# A seminar walk along a designed interface: a minibinder against a DUF4258 domain

Our target is a DUF4258 domain-containing protein from Gemmatimonadota, and our binder is a minibinder of 82 residues. Here are the two sequences.

Target: MCRVWVPGKPPGHQAKARSCSNIERSAPAGSWIVERPGRDRRVVHVRVVDERRPGVVVRMRVYELRDGKLIREG

Starting binder: EEEESEEEEEEEFEEAKRIYRSFIEIGGLDDGDDDALLDALGEFIQFRENGVSLKKFKKGIKKIIKKYSDEYPELDEVKKYL

A model of the two together, with the target as the first chain:
């Protein structure tokens, strides 16, 4: 399951989780695609969408869920 | 100048981290409903990565608490850290 998160929108206006298939097509420029992977529930993967190009992922970050620590950035 | 910015950011970061951790610990790590946890993480990441102020981060957490406290009344305890 993946969620498109739009920075600046209130939590009540954020999209619900959905299938990760083709989720890039729903991701506005400057948004994040947030995933809690099933094989490691302690981390969250955040794919960062380009500020100008919708659906174009330009960075991936891995956070530890419990303390929000950035573990890896690619 | 960079050291001053890092020290101020470190203090605000530790406060925001404490608030975030309290949300995660109080709210639990349930397999069935990730939405509240991911909302809190999203607010924390905005604080860290997009330069969102500590004040705006706290407002976001309050809104999340309000959104989910009917289902998870224990989240009201997070307010003690705000």

Every structure and every binding outcome in this talk is computed from modelled complexes; nothing has been measured.

## The site

The target offers three kinds of surface. Its strands present a nonpolar and aromatic patch: Trp5, Trp32, Val34, Val44 and Tyr63. Arginines surround it: Arg3, Arg36, Arg41, Arg61 and Arg66. Loops add Pro7 and Gly8 on one side, and Leu65 to Gly68 on another. Pro11 sits in a short helix.

The binder's helix 2 covers most of this. Its Leu38, Leu41 and Ile45 meet the nonpolar patch, while Asp34, Asp39 and Glu49 form salt bridges with target arginines. Tyr20, on helix 1, reaches the Leu65 loop, and helix 3 rests near Pro11. This starting binder is our first template. Each candidate is compared with the template of its moment.

## Ile24Val

The first candidate trims a side chain on helix 1. The short version for Ile24Val: likely no change in binding, so the template stays. Isoleucine only grazes the target's Leu65 and Arg66, and valine does the same. Both are nonpolar and similar in size, which probably explains the result.

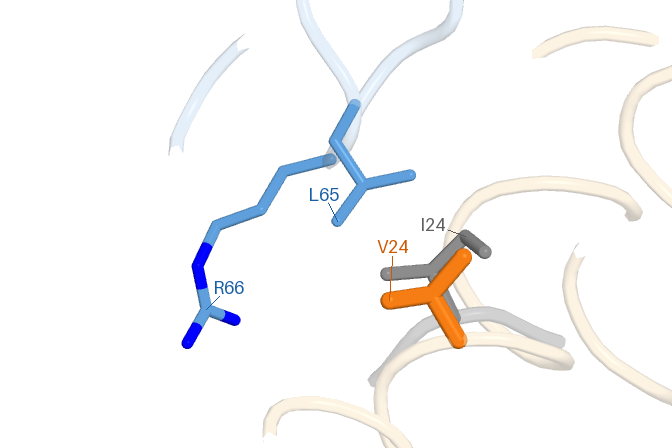
Ile24Val beside target residues Leu65 and Arg66, with the old side chain in gray, the new one in orange and the target in blue. These views use one predicted model apiece and draw its polar contacts as dashes; some don't hold up in repeat predictions, and the text doesn't count them.

## Arg48Ile

This substitution replaces a charged residue on helix 2 with a nonpolar one. After Arg48Ile, the predicted affinity for the target is about the same, and the template stays. The arginine side chain hydrogen-bonds to the backbone of Gly68; isoleucine merely brushes that glycine, and Tyr20 loses its contact there too. The contacts alone would suggest a loss, so they don't explain the tie.

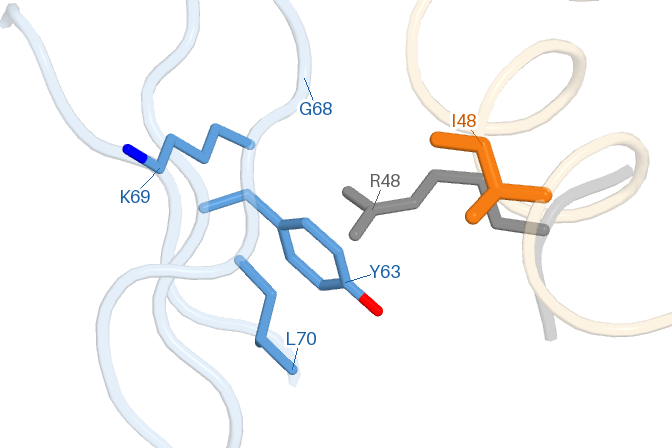
Arg48Ile near target residues Tyr63, Gly68, Lys69 and Leu70.

## Leu38Met and Lys63Tyr

Two substitutions arrive together, one on helix 2 and one on helix 3. Variant Leu38Met, Lys63Tyr is annotated as affinity-preserving, by prediction, and the template stays. Met38 keeps Arg3 and Val34 but gives up Val44. Tyr63 keeps Pro11 and adds Gly12. Elsewhere, Asp34 loses its salt bridges to Arg36 and Arg41, while Asp30 gains one to Arg66. These gains and losses may offset each other.

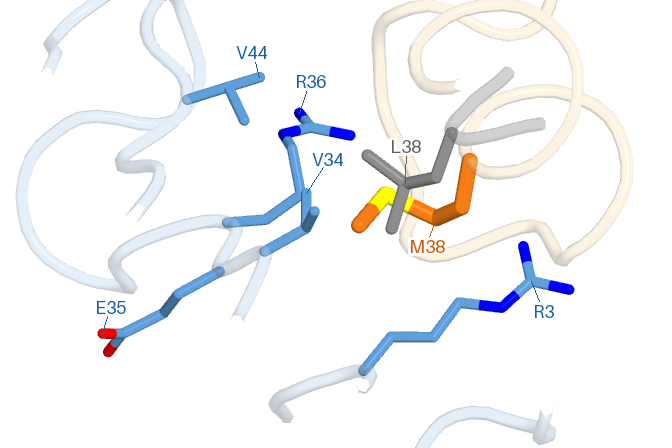
Leu38Met facing target residues Arg3, Val34, Glu35, Arg36 and Val44.

## Gln46Glu and Asn50Leu

Both substitutions sit on helix 2, one turn apart. Carrying them, the binder is predicted to be improved in binding relative to the template, and it becomes the new template. Glu46 keeps all that Gln46 had: a hydrogen bond to Trp5, another to the backbone of Gly8, and packing against Trp5, Pro7 and Trp32. Asn50 only skims Pro7 and Trp32, whereas Leu50 settles against both. Added nonpolar contact may help, but the pair was not separated.

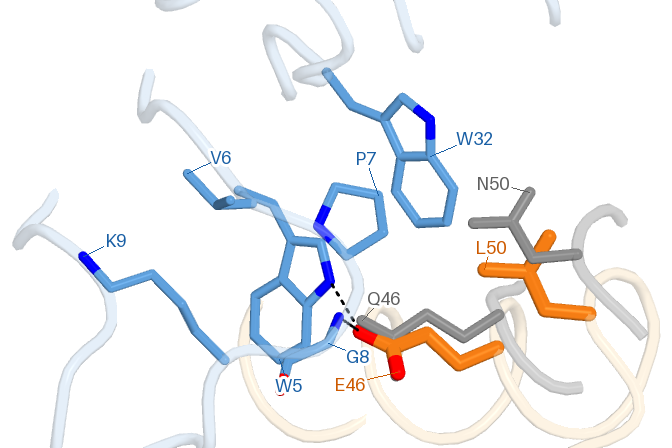
Gln46Glu and Asn50Leu around target residues Trp5, Val6, Pro7, Gly8, Lys9 and Trp32.

## Asp35Leu and Glu49Ser

Here two acids on helix 2 disappear. The short version for Asp35Leu, Glu49Ser: likely worse binding, and the template stays. Asp35 has a backbone hydrogen bond to Arg3; Leu35 loses it and only grazes Ala17. Residue 49 touches Tyr63 lightly before and after. Asp34 also loses its salt bridge to Arg41. Removing negative charge opposite so many arginines is a plausible cost, though neither substitution can be blamed alone.

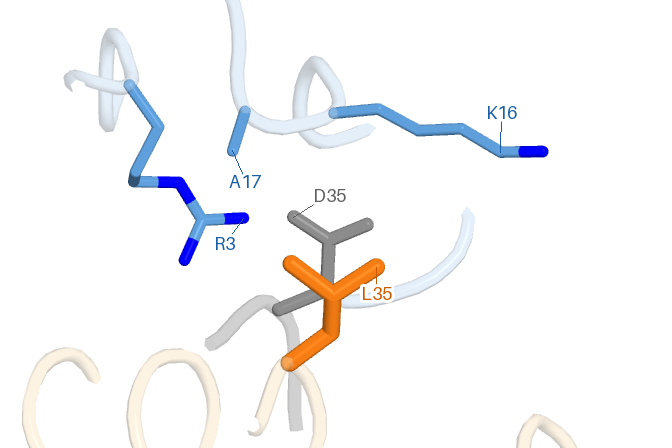
Asp35Leu near target residues Arg3, Lys16 and Ala17.

## Glu46Val

Now position 46 changes by itself. After Glu46Val, the affinity is predicted to be about the same, and the template stays. Valine gives up the hydrogen bonds to Trp5 and the backbone of Gly8, yet still packs against Trp5, Pro7 and Trp32. That retained nonpolar contact may make up for the lost polar ones.

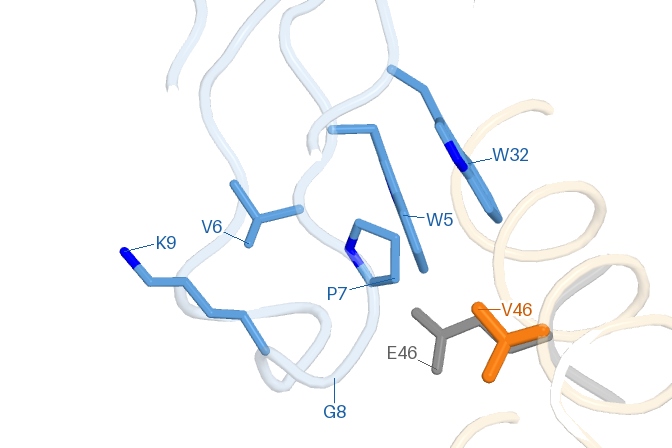
Glu46Val among target residues Trp5, Val6, Pro7, Gly8, Lys9 and Trp32.

## Glu46Lys and Glu49Ser

The same position returns, now with reversed charge and a partner on helix 2. Variant Glu46Lys, Glu49Ser is annotated as affinity-lowering, again a prediction, and the template stays. Lys46 keeps Trp5 and Pro7 and bonds to the backbone of Pro7, but loses Trp32 and its bonds to Trp5 and Gly8. Ser49 has no lasting contact. Both changes remove negative charge from a binder facing an arginine-rich surface, which may hurt; their shares stay unknown.

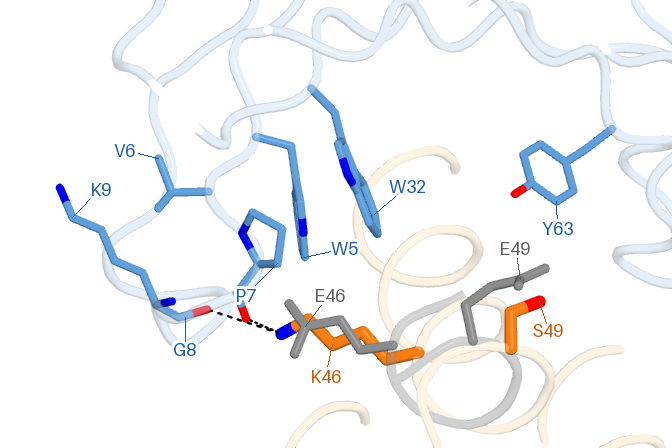
Glu46Lys and Glu49Ser near target residues Trp5, Val6, Pro7, Gly8, Lys9, Trp32 and Tyr63.

## Tyr20Arg and Glu49Ala

This candidate alters helix 1 and helix 2 at once. Carrying Tyr20Arg and Glu49Ala, the binder is predicted to be severely impaired relative to the template, which stays. Tyr20 hydrogen-bonds to the backbone of Leu65 and packs against Leu65, Asp67 and Gly68. Glu49 only brushes Tyr63. For the replacements, the model offers no placement we can trust, so new contacts can't be read. Swapping an aromatic ring for a positive charge near Arg66 is a reasonable suspect, not a proven one.

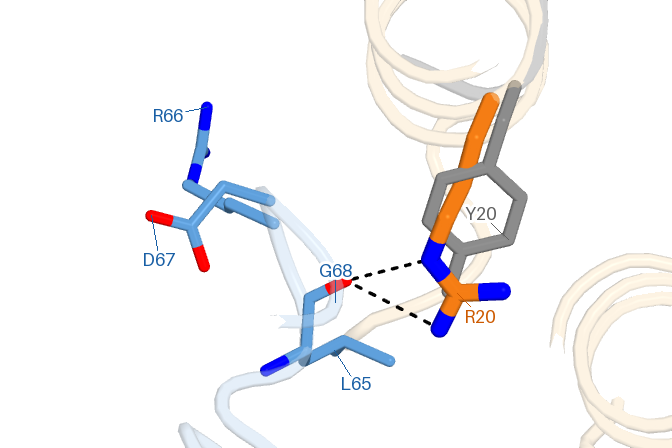
Tyr20Arg beside target residues Leu65, Arg66, Asp67 and Gly68.

## Asp30Glu, Asp34Asn, Asp39Met and Glu46Ile

Four substitutions come together, one in the loop before helix 2 and three on that helix. The short version for this set: likely far worse binding, and the template stays. Glu30 loses a backbone hydrogen bond to Arg36. Asn34 loses salt bridges to Arg36 and Arg41. Met39 packs against Arg3, Trp5 and Pro11 but drops the salt bridge to Arg3. Ile46 keeps its packing without the hydrogen bonds. Lost charge pairing is the likeliest theme, with no single culprit identified.

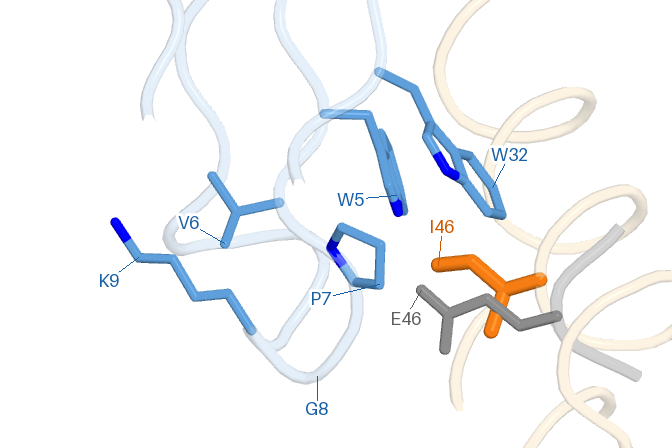
Glu46Ile among target residues Trp5, Val6, Pro7, Gly8, Lys9 and Trp32.

## Glu1Ser, Asp31Gly, Asp39Ser and Ile64Val

Another foursome, spread from the first residue to helix 3. After these substitutions, the predicted affinity is higher, and this candidate becomes the new template. Positions 1 and 31 have no steady target contact before or after. Ser39 exchanges a salt bridge with Arg3 for a hydrogen bond and stays against Trp5. Val64 still packs on Pro11. The contacts don't clearly explain the gain, nor say which substitution earns it.

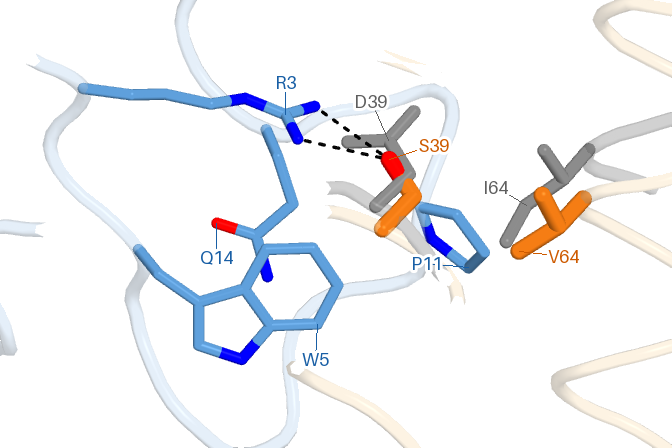
Asp39Ser and Ile64Val near target residues Arg3, Trp5, Pro11 and Gln14.

## Glu25Arg, Leu29Phe, Glu46Pro and Lys63Leu

These four touch all three helices and a loop. Variant Glu25Arg, Leu29Phe, Glu46Pro, Lys63Leu is annotated as strongly affinity-lowering, by prediction, and the template stays. Arg25 loses a salt bridge to Arg66. Phe29 loses a backbone hydrogen bond to Arg36 and its packing on Leu65. Pro46 keeps only Trp32, while Leu63 still meets Pro11. Proline fits poorly inside a helix, so it may contribute, but the set can't be untangled.

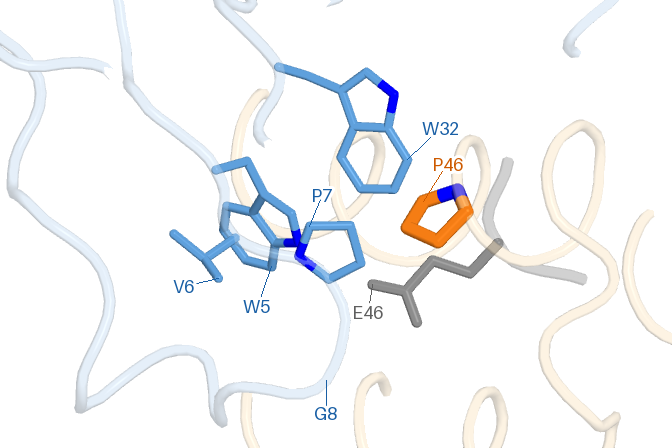
Glu46Pro near target residues Trp5, Val6, Pro7, Gly8 and Trp32.

## Gly42Leu and Ile45Leu

Both substitutions lie on helix 2, over the target's aromatic patch. Carrying them, the binder is predicted to be improved relative to the template, and it takes over that role. Gly42 only skims Trp5 and Trp32; Leu42 packs against both and adds Val34. Leu45 keeps the contacts of Ile45, Trp32 and Tyr63. The extra nonpolar surface at 42 plausibly helps, though the two were not tested apart.

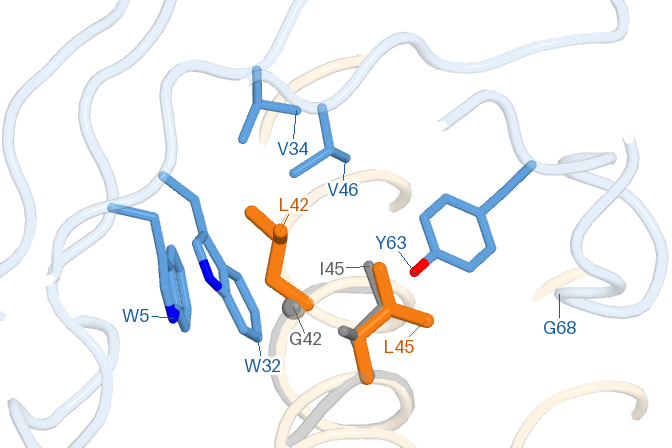
Gly42Leu and Ile45Leu over target residues Trp5, Trp32, Val34, Val46, Tyr63 and Gly68.

## Leu37His

A single substitution on helix 2, near the Leu65 loop. The short version for Leu37His: likely worse binding, and the template stays. Leucine lightly touches Arg36 and Leu65; histidine packs more fully on Leu65. Yet Glu49 loses its hydrogen bond to Tyr63, and Arg21 its contact with Asp67. A more polar ring may suit Leu65 less well, but the contacts are mixed.

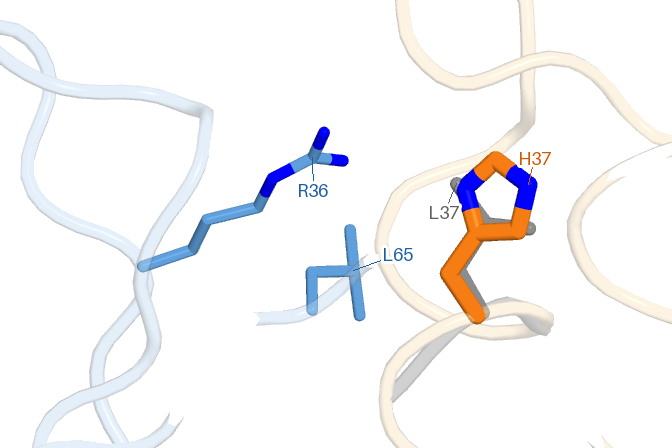
Leu37His beside target residues Arg36 and Leu65.

## Lys67Ala

On helix 3, a long charged side chain is cut short. After Lys67Ala, the predicted affinity is about the same, and the template stays. Lys67 bonds to the backbone of Pro11 but also sits near Arg3, another positive charge. Alanine has no steady contact. Losing the bond and losing the repulsion may roughly cancel.

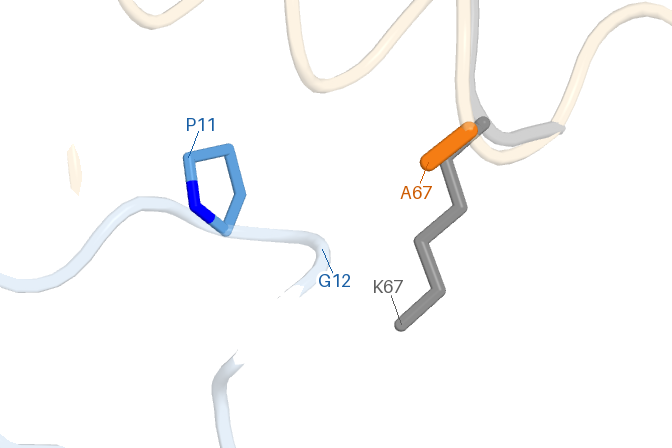
Lys67Ala near target residues Pro11 and Gly12.

## Asp34Lys and Lys67Tyr

One substitution reverses a charge on helix 2; the other puts a ring on helix 3. Variant Asp34Lys, Lys67Tyr is annotated as affinity-lowering, as a prediction, and the template stays. Asp34 holds salt bridges to Arg36 and Arg41; Lys34 just grazes Arg36. Tyr67 trades the bond at Pro11 for packing on Gly12. Positive charge facing arginines is the likelier problem, though the pair was not split.

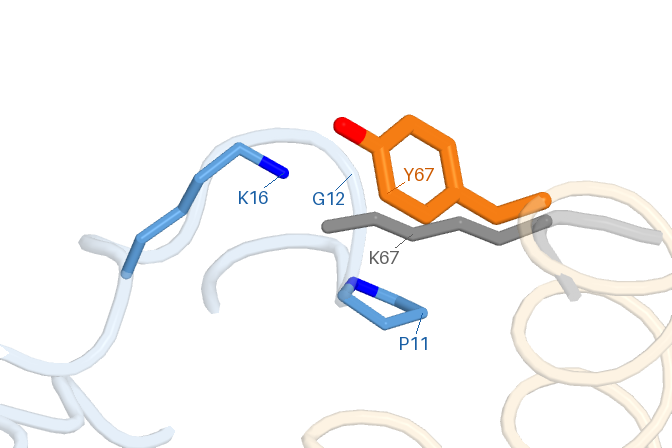
Lys67Tyr near target residues Pro11, Gly12 and Lys16.

## Leu38Trp

A single substitution puts a much larger side chain on helix 2. Carrying Leu38Trp, the binder is predicted to be severely impaired relative to the template, which stays. Leu38 packs against Val44. Trp38 leaves it for Arg3, Val34, Glu35 and Arg36, and nearby Leu29 loses its contacts with Arg36, Leu65 and Arg66. Tryptophan is probably too bulky here: it gains neighbors while the surrounding interface shifts.

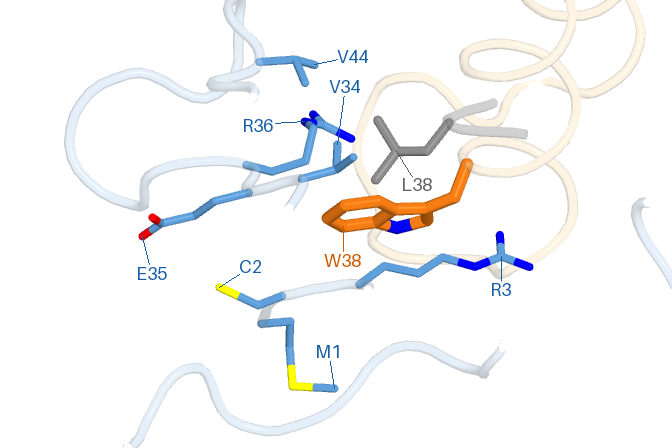
Leu38Trp facing target residues Met1, Cys2, Arg3, Val34, Glu35, Arg36 and Val44.

## Glu46Ala

Position 46 again, alone. The short version for Glu46Ala: likely worse binding, and the template stays. Glu46 bonds to Trp5 and the backbone of Gly8 and packs on Pro7 and Trp32. Alanine only brushes Trp32, and Glu43 loses Trp5. Alanine is probably too small to replace either kind of contact.

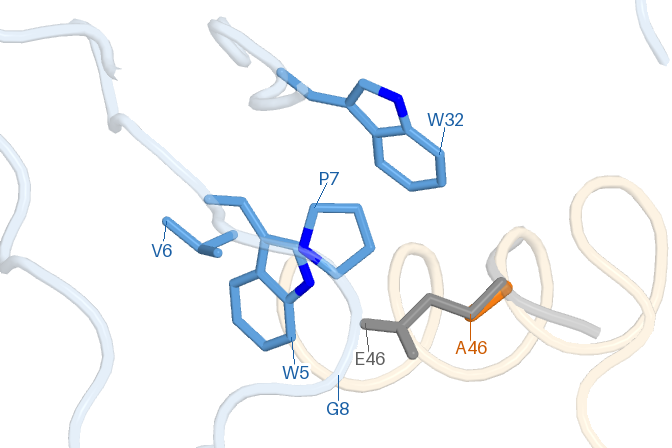
Glu46Ala near target residues Trp5, Val6, Pro7, Gly8 and Trp32.

## Asp34Glu and Glu43Asp

Two acids on helix 2 change length but keep their charge. After Asp34Glu and Glu43Asp, the affinity is predicted to be far lower, and the template stays. Glu34 keeps the salt bridge to Arg41 but only packs against Arg36. Asp43 grazes Trp5, where Glu43 packed. Side-chain length may matter as much as charge here, but the pair hides which position costs more.

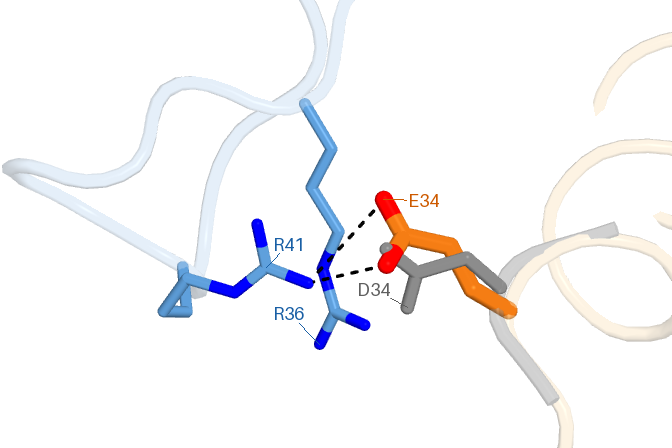
Asp34Glu near target residues Arg36 and Arg41.

## Arg48Lys

Position 48 on helix 2 returns, swapping one positive residue for another. Variant Arg48Lys is annotated as affinity-enhancing, by prediction, and it becomes the template. Lysine keeps the hydrogen bond to the backbone of Gly68, and neighboring Glu49 now also packs on Tyr63. That is a small difference, and the contacts only partly account for the gain.

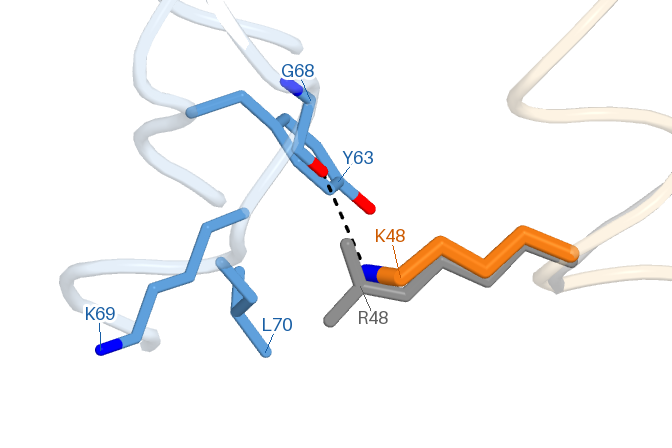
Arg48Lys near target residues Tyr63, Gly68, Lys69 and Leu70.

## Where the walk ends

The Arg48Lys candidate is the best overall, and its predicted binding is far better than the starting binder's.

Final binder: SEEESEEEEEEEFEEAKRIYRSFIEIGGLDGGDDDALLSALLEFLEFKELGVSLKKFKKGIKKVIKKYSDEYPELDEVKKYL

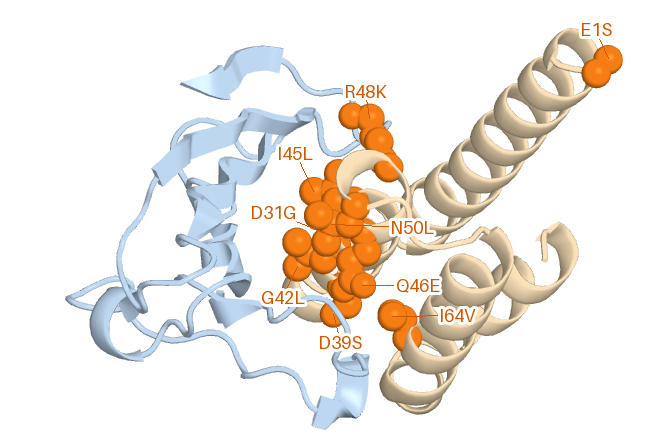
The whole final complex, with the target in pale blue, the binder in pale orange and the side chains that differ from the start as orange spheres.

## What this target wants from a binder

The predictions favor a helix 2 that lays nonpolar side chains over the target's Trp5, Trp32, Val34, Val44 and Tyr63. Leucines at 38, 41, 42, 45 and 50 do this in the final model. Those at 42, 45 and 50 arrived in favorable pairs, so their separate worth is open. At 38, size has a limit: tryptophan alone is strongly disfavored.

Around that patch, they favor acids opposite the arginines. Asp34 pairs with Arg36 and Arg41, and every candidate that changes it does worse, though always alongside other substitutions. At 39, serine's hydrogen bond to Arg3 appears in a favorable set, so a full salt bridge there seems dispensable.

Position 46 needs reach. Glutamate serves well and valine holds level, but alanine alone loses ground. Lysine and proline appear only in losing combinations. At 20, tyrosine suits the Leu65 loop, and arginine comes with a large loss, in a pair. At 48, lysine is favored over arginine, while isoleucine tied with arginine in the starting binder.

Helix 3 looks more forgiving: Lys67 can become alanine without predicted cost. What to avoid, then, is added positive charge facing the arginines, excess bulk at 38, and a side chain too short at 46.